# An antibody Fv against a Methanoregula response regulator receiver protein

Target, a response regulator receiver protein from Methanoregula: MIHLLYVDNNPDTCTIVAALCERIGSFTVKILNSGESALEWLQTSSADAIVSEYDMQGCMNGIMLLRELRSRGTSTPFILFTANDSRTVRKKAYRYGVFSVISKASLGKKPLHRLIRTIYWAVLYTGS

Starting Fv, numbered sequentially along each chain: VH: EVQLVESGGGLVQPGGSLRLSCAASGYTSNIRHFHWVRQAPGKGLEWIGGILTDNNIKIFSPKFKGRFTISADTSKNTAYLQMNSLRAEDTAVYYCARFRRFQGFDYWGQGTLVTVSS VL: DIQMTQSPSSLSASVGDRVTITCRASSSVYYFGFHWYQQKPGKAPKLLIYSVSNLASGVPSRFSGSRSGTDFTLTISSLQPEDFATYYCQQLGDWLTFGQGTKVEIK

Backbone model:
């Protein structure tokens, strides 16, 4: 069972991801809507992988969340799942030790399948 | 002493099937991450896929998805590679390898030769 | 389908020479998952350097690894006769891939 933390302020995307994880049956998923709430939750809980949107319309975007987690010594695989995957965003994310940046560009089944595959790959490769 | 031993290789005709085994021994019992890598004669290394045995999670190189499957039996500390619809280009030495977090493939078996020839 | 470029494909050098081997990884490389392997004829590969620059157990200090952006370099500071082998890099991008290999021959 993979314990996933999913961080995204878009309720429609959160619903889609939660439903997909439930259908697959190999995930438990915690949904949080901000980077700040993710940091708070991680003080008392753990995840096998973290997926975050970049643009969360607040003080903390997904790269700031990643940077803060790494500065706290967390090596948990972190995946950005975002429509905002410009070269600048990718370069910053990889500098701070992101596992992968996945484009939401046209939210069809391809980006969701790529996300699930990438979570499996992250857990398999980094293993605990 | 940690050891990985591959078996099940041999000569097979095109279109045939083989199942390779990778038995682990030593204090690596409950190995969670088995991977298969092959090497055609005179060629480089090619990753096939891996398995996380706790969750039965598998991931494959896109090249091999559909023809090859990976499984494991944790009670025997053994991983398997099932190869179907074999072709001449599948002729290679097949290695199993243990994956370690942030250390890559730290243990390799000695390999088993698969030859696909009419 | 991500290809990693490893260069050179082969080289010949004398004992004592400094040897460098370079891999250019994909722009999406996860550098904690970048490793180097040594393979001698008829033997399985052996882990040499892990996570860019860390020596595997028992590897002599003449081996080192480094990164500049997506360019990864293996250096042998003073080549020894036992270093005759083929060297492979491995990256983790969208997929796990190996470089094509560099055969090092000693004159």
């Amino acid at each position: 069972m993979i314990h996933l933390l999913y961080v995204d302020n878009n309720p429609d995307t959160c619903t889609i991801v939660a439903a997909l994880c439930e259908r697959i049956g190999s995930f438990t998923v915690k949904i949080l809507n901000s980077g700040e709430s993710a940091l708070e939750w991680l003080q008392t809980s753990s995840a096998d992988a973290i997926v975050s949107e970049y643009d969360m319309q607040g003080c903390m975007n997904g790269i700031m969340l990643l940077r803060e987690l790494r500065s706290r010594g967390t090596s948990t695989p972190f995946i950005l799942f975002t429509a905002n995957d410009s070269r600048t965003v990718r370069k910053k994310a990889y500098r701070y030790g992101v596992f992968s940046v996945i484009s939401k560009a046209s939210l069809g089944k391809k980006p969701l399948h790529r996300l699930i595959r990438t979570i499996y790959w992250a857990v398999l490769y980094t293993g605990s | 002493e940690v050891q990985l031993v591959e078996s099940g290789g041999g000569l097979v005709q095109p279109g045939g099937s083989l199942r390779l085994s990778c038995a682990a021994s030593g204090y690596t019992s409950n190995i969670r991450h088995f991977h298969w890598v092959r090497q055609a004669p005179g060629k480089g290394l090619e990753w096939i896929g891996g398995i996380l045995t706790d969750n039965n999670i598998k991931i494959f190189s896109p090249k091999f998805k559909g023809r090859f499957t990976i499984s494991a039996d944790t009670s025997k500390n053994t991983a398997y590679l099932q190869m179907n619809s074999l072709r001449a280009e599948d002729t290679a030495v097949y290695y199993c390898a243990r994956f370690r977090r942030f250390q890559g493939f730290d243990y390799w078996g000695q390999g088993t030769l698969v030859t696909v020839s009419s | 389908d991500i290809q990693m470029t490893q260069s050179p494909s082969s080289l010949s050098a004398s004992v004592g020479d400094r040897v460098t081997i370079t891999c250019r990884a994909s722009s999406s490389v996860y550098y904690f998952g970048f490793h180097w392997y040594q393979q001698k004829p008829g033997k399985a590969p052996k882990l040499l350097i892990y996570s860019v620059s860390n020596l595997a157990s028992g590897v002599p200090s003449r081996f080192s690894g480094s990164r500049s952006g997506t360019d990864f370099t293996l250096t042998i500071s003073s080549l020894q006769p036992e270093d005759f082998a083929t060297y492979y890099c491995q990256q983790l991008g969208d997929w796990l891939t190996f470089g094509q290999g560099t055969k090092v021959e000693i004159k």

All structures here are computer models, and the binding outcomes drawn from them are predictions rather than measurements.

## The VH loops and CDR-L1

Q: What does VH I57T/VL Y30W do to the starting design?

A: The model finds it about as likely to bind as before. The smaller VH T57 still meets target Y120 but gives up isoleucine's contact with target I2. VL W30 stays against target F99, reaches target T126 and hydrogen-bonds to the backbone of target V98. The loss and the gains may offset each other. The starting design remains the parent sequence, the best so far, on which the next trial builds.

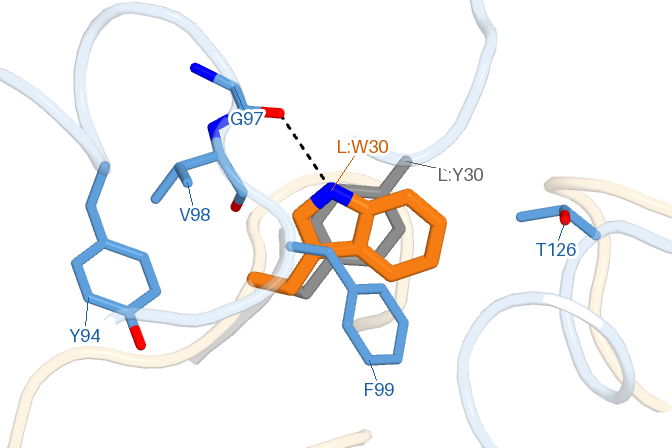
VL Y30W near target Y94, G97, V98, F99 and T126, with the old side chain in gray, the new one in orange and target residues in blue. The close-ups each come from a single predicted structure, whose polar contacts are dashed; some don't hold up in repeat predictions, and the text doesn't count them.

Q: How does VH H33N/F99L fare?

A: This design is far more likely to bind, by the model, and becomes the parent sequence. VH H33 lies against target L124 and G127 and hydrogen-bonds to the L124 backbone, whereas asparagine only grazes them. VH L99 keeps phenylalanine's contact with target Y125. The gains appear in CDR-L1: VL Y30 bonds to the backbone of target S75, VL Y31 meets target G97, and VL F32 meets target R70. Smaller VH side chains may let VL settle closer, though neither change can be credited alone.

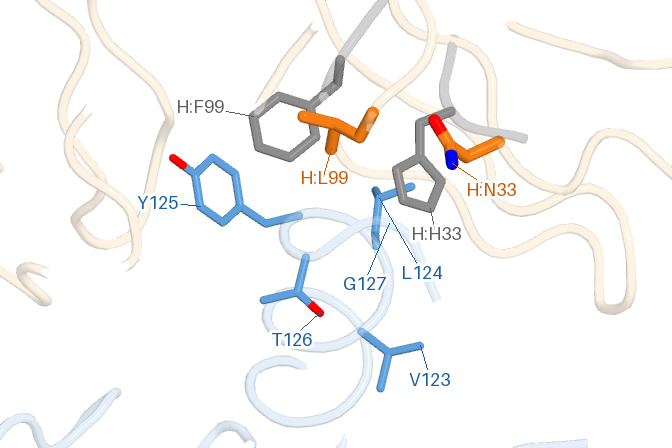
VH H33N/F99L with target V123, L124, Y125, T126 and G127.

Q: What follows from VH R32L?

A: Binding becomes less likely in the model, so arginine stays. VH R32 only brushes target S128, and leucine finds no lasting contact. The binder also shifts: VH N33 bonds to the target L124 backbone and VH I57 reaches target I2, but the newly gained CDR-L1 contacts disappear. Arginine may help set the binder's orientation, since its own faint contact explains little.

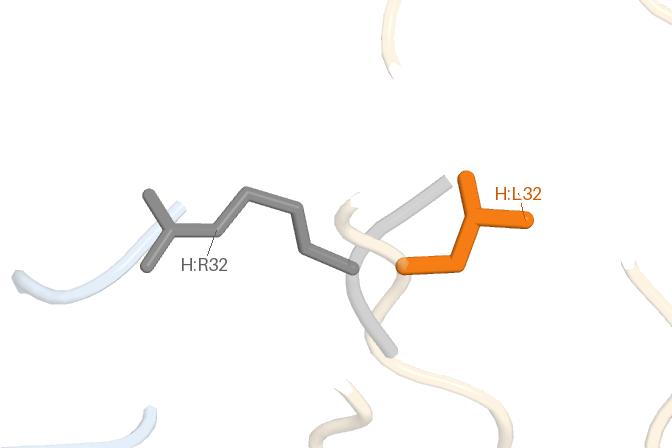
VH R32L, with the old binder overlaid on the new pose and no target residue near enough to draw.

Q: And VH F102H, in CDR-H3?

A: The model rates it more likely to bind, and the change is carried forward. VH F102 rests on target S75, P77 and T126, with a main-chain hydrogen bond to T126, while histidine keeps only the S75 contact. Elsewhere VH I57 gains target I2, and VL Y30 loses its bond to target S75. A smaller, more polar ring may suit the serine's surroundings, but the contacts do not clearly explain the gain.

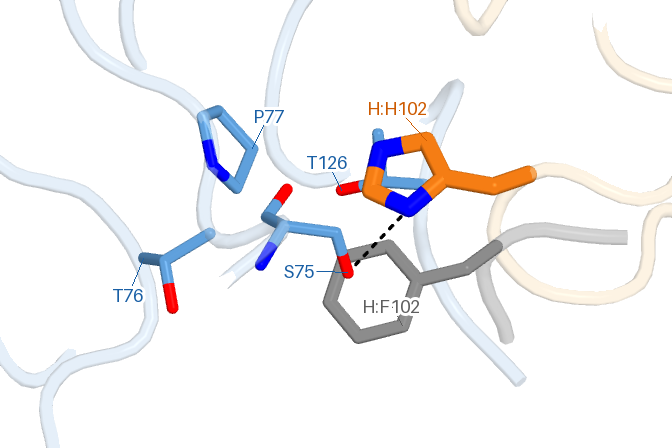
VH F102H beside target S75, T76, P77 and T126.

## Around the target's C-terminal helix

Q: What happens with VH G50K?

A: The design is predicted to be less likely to bind and is set aside. Glycine scarcely reaches target L124, while lysine hydrogen-bonds to its backbone. However, VH H35 loses its packing with target L124, VH I57 leaves target I2, and VL D94 loses a backbone bond to target W121. A long, charged side chain probably crowds this spot, costing more than its new bond returns.

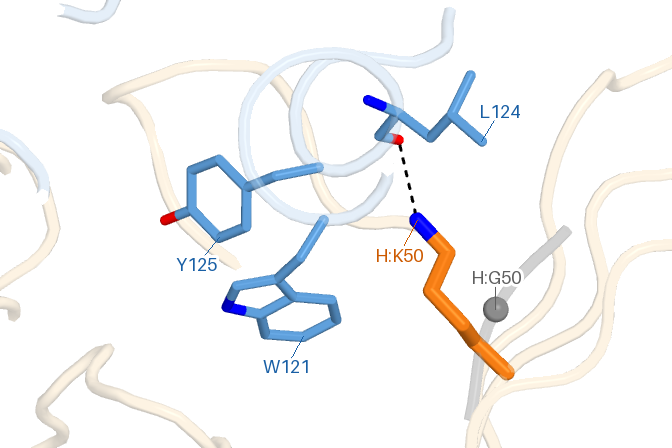
VH G50K with target W121, L124 and Y125.

Q: How does VH R100S compare with the parent sequence?

A: Its modeled likelihood of binding is essentially unchanged, and the parent sequence stands. VH R100 has no stable contact with the target, and serine merely skims target Y125. This side chain and its charge seem to contribute little.

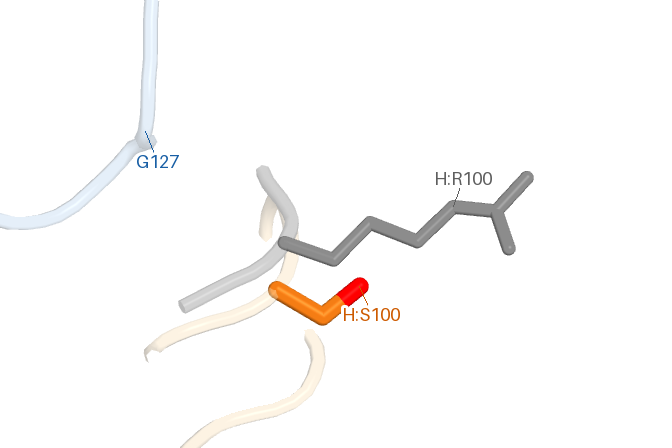
VH R100S near target G127.

Q: What is the effect of VL W95G?

A: By the model, the Fv is less likely to bind, so tryptophan is retained. VL W95 lies against target R117, whereas glycine makes only glancing contact with target W121. Neighboring VL D94 loses its backbone bonds to target R117 and W121, and VL H35 loses its bond to target Y125. Replacing a large ring with flexible glycine may loosen CDR-L3 along the helix.

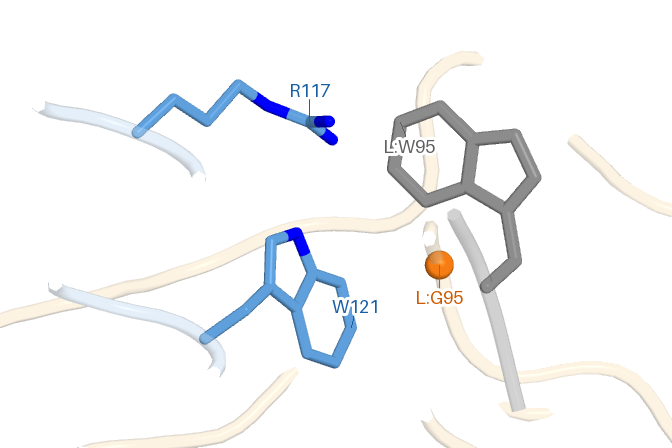
VL W95G alongside target R117 and W121.

## The CDRs near the target's tail and loops

Q: What comes of VH R32K/N33Y together with VL V29R/L96I?

A: This combination is far less likely to bind in the model and is dropped. In the parent sequence, VH R32 touches target S128, VH N33 bonds to the target G127 backbone, VL V29 grazes target Y94, and VL L96 sits against target W121. The variant cannot be placed reliably on the target, so its contacts are unknown. A bulky VH Y33 might crowd the target's tail, but this trial cannot single out a cause.

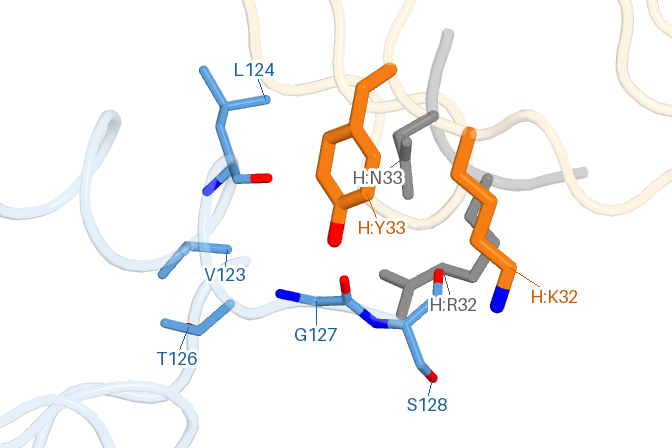
VH R32K/N33Y with target V123, L124, T126, G127 and S128.

Q: What about VH N30S/T53S/Q103S together with VL Y31I?

A: The result is more likely to bind, according to the model, and all these changes enter the parent sequence. None of the changed VH positions holds a persistent target contact before or after, and VL I31 meets target G97 just as tyrosine does. The contacts leave the gain unexplained, and it belongs to the set as a whole.

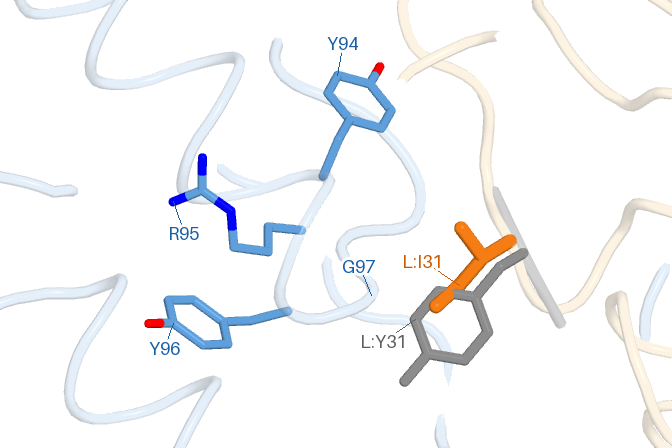
VL Y31I beside target Y94, R95, Y96 and G97.

Q: Where does VH R32G/VL G93T lead?

A: It leads to a design the model finds far less likely to bind, and neither change is kept. VH G32 loses arginine's light touch on target S128. VL T93 leans on target Y94 but lacks glycine's backbone bond to target W121, which now bonds to the VL L92 backbone. VH N33 gains contact with target L124, while VH I59 leaves target R117 and VH H102 loses a hydrogen bond to target S75. Branched threonine may reshape CDR-L3, although replacing VH R32 is also unfavorable in the leucine trial, so either change could be responsible.

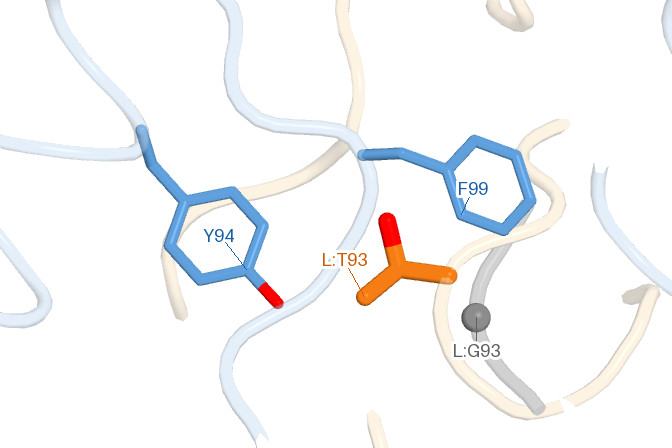
VL G93T with target Y94 and F99.

Q: What does VH L99R bring?

A: Binding is predicted to be more likely, and this becomes the parent sequence. Like leucine, VH R99 packs against target Y125 and T126, but it also hydrogen-bonds to the backbone of target Y125, T126 and G127. The end of a helix exposes carbonyl oxygens, which plausibly suit arginine's positive tip while its long stem preserves the packing. VH S103 adds a backbone bond to target Y125, and VH I57 reaches target L124. Meanwhile VH H35 eases off target L124, and VH H102 leaves target S75.

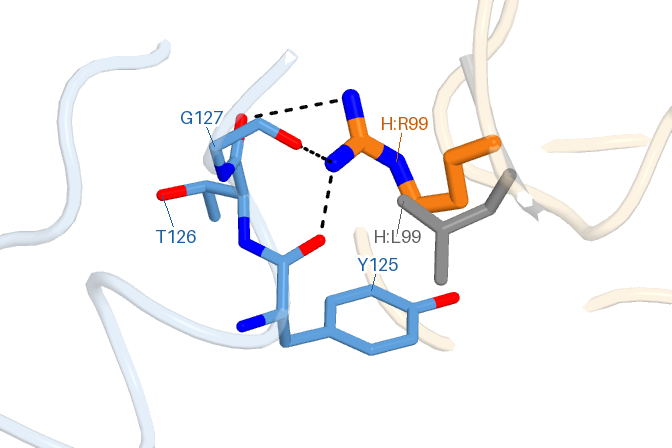
VH L99R next to target Y125, T126 and G127.

## Around target F99, R114 and L124

Q: How does the design respond to VL Y30L?

A: It becomes far less likely to bind, by the model, and tyrosine stays. VL Y30 lies across target V98 and F99, whereas with leucine no dependable arrangement of the complex emerges. Tryptophan appears tolerated here in the first trial, albeit beside another change, which suggests that this patch needs a broad aromatic ring and that hydrophobicity alone is insufficient.

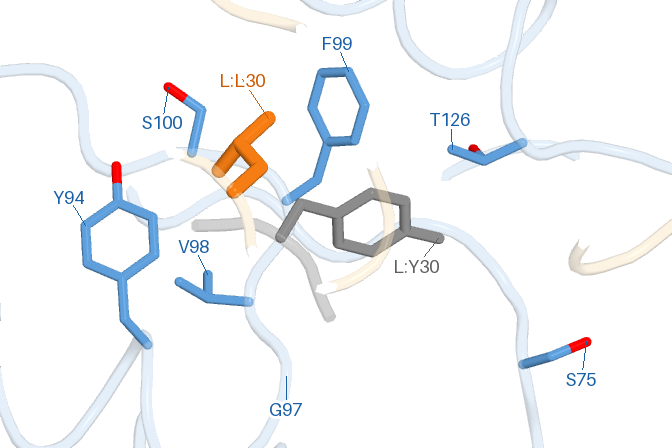
VL Y30L with target S75, Y94, G97, V98, F99, S100 and T126.

Q: What results from VH H35V?

A: The model judges it less likely to bind, leaving the parent sequence in place. Histidine lightly touches target L124, while valine packs against target Y125. VH F105 also meets target Y125, and VH H102 and VL Y30 bond to target S75. In exchange, VH R32 leaves target S128, VH I57 leaves target L124, and VH S103 loses its bond to target Y125. Those lost contacts along the helix end and tail may be worth more than the new ones.

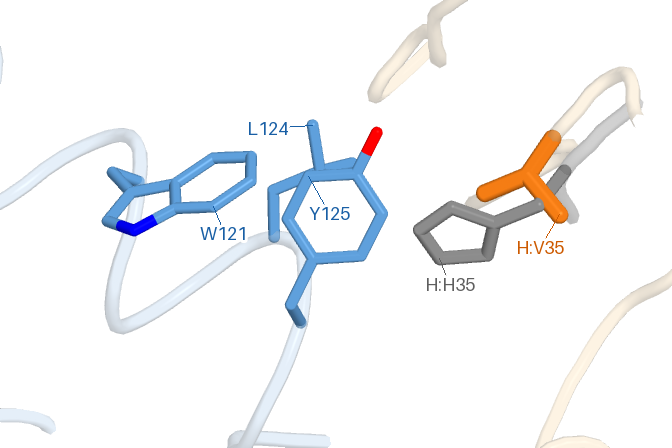
VH H35V near target W121, L124 and Y125.

Q: How does VL D94Q turn out?

A: This variant is less likely to bind in the model and is not adopted. VL D94 forms a salt bridge with target R114 and uses its backbone to hydrogen-bond with target R117 and W121. Neutral glutamine loses these bonds and only brushes the latter residues. VH R32, H35 and R99 gain contacts at target S128 or L124, but VH L52 and I57 slip off target L124. The negative charge probably anchors CDR-L3 on this arginine-bearing stretch of helix.

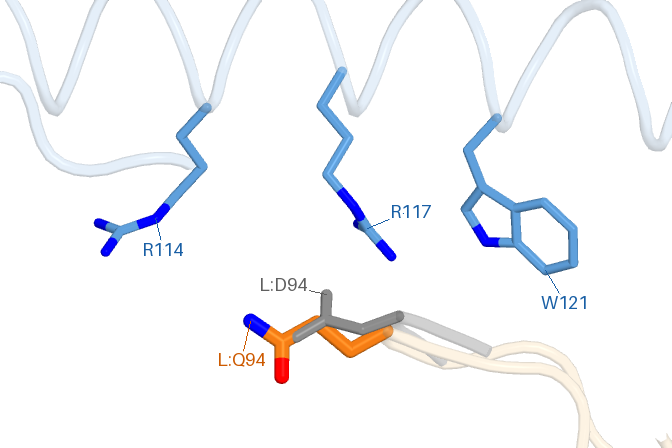
VL D94Q beside target R114, R117 and W121.

Q: What happens when VH R32E/H35W/I57D is combined with VL Y30L?

A: The model makes binding far less likely, and the parent sequence is kept. Beforehand, VH R32 meets target S128, VH H35 grazes target L124, VH I57 covers target I2, Y120 and L124, and VL Y30 covers target V98 and F99. Afterward, the binder's placement is too uncertain to assign contacts. Aspartate seems ill suited to a hydrophobic patch, but VL Y30L alone already produces a large drop, so the effects of the VH changes cannot be separated.

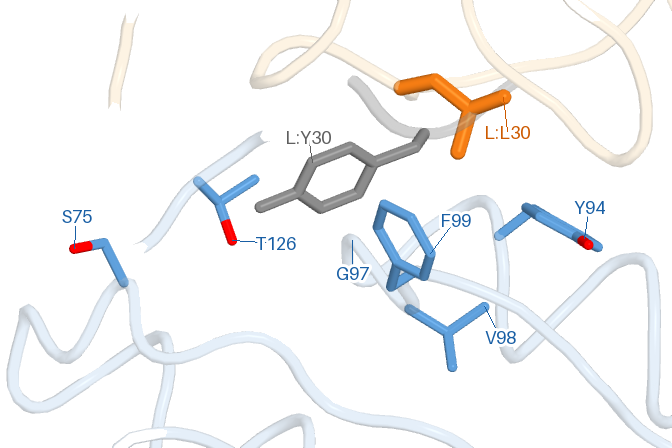
VL Y30L among target S75, Y94, G97, V98, F99 and T126.

## The whole interface

The best design overall comes from the VH L99R trial and is far more likely to bind than the start, by the model, with a confidently predicted interface. Relative to the start, it carries VH N30S/H33N/T53S/F99R/F102H/Q103S and VL Y31I.

Final Fv: VH: EVQLVESGGGLVQPGGSLRLSCAASGYTSSIRNFHWVRQAPGKGLEWIGGILSDNNIKIFSPKFKGRFTISADTSKNTAYLQMNSLRAEDTAVYYCARRRRHSGFDYWGQGTLVTVSS VL: DIQMTQSPSSLSASVGDRVTITCRASSSVYIFGFHWYQQKPGKAPKLLIYSVSNLASGVPSRFSGSRSGTDFTLTISSLQPEDFATYYCQQLGDWLTFGQGTKVEIK

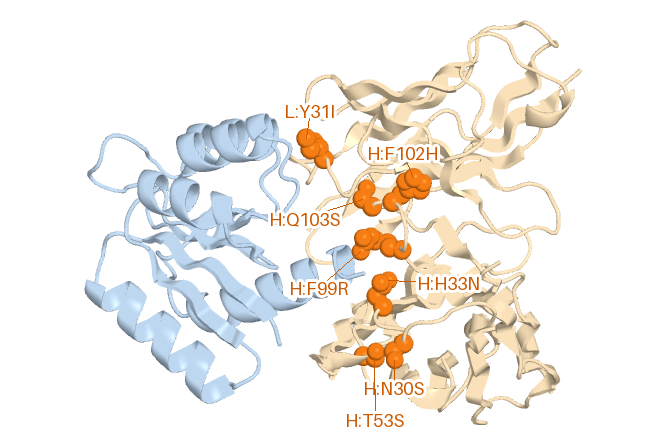
The whole final complex, with the target in pale blue, the binder in pale orange and side chains that differ from the start as orange spheres.

The predictions favor a binder that covers the target's C-terminal helix with hydrophobic side chains. VH W47, L52, I57 and I59 and VL L92 and L96 together surround target Y120, W121, V123, L124 and Y125, while polar VL H35 and Q90 hydrogen-bond to target Y125. Beside the helix, they favor an aromatic ring at VL position 30, against target V98 and F99.

They also favor complementary charges flanking this core: aspartate at VL position 94 for target R114, and arginine at VH position 99 for the backbone at the helix end. VH N33 and R32 follow the target's tail at G127 and S128, and histidine is preferred to phenylalanine at VH position 102.

The changes to avoid, by the model, are leucine at VL Y30 or VH R32, loss of the charge at VL D94, glycine at VL W95, lysine at VH G50 and valine at VH H35. VL G93 is prudently kept too, though it is never changed alone. A new hydrogen bond does not by itself make predicted binding more likely, so each change must be weighed against what the rest of the interface loses.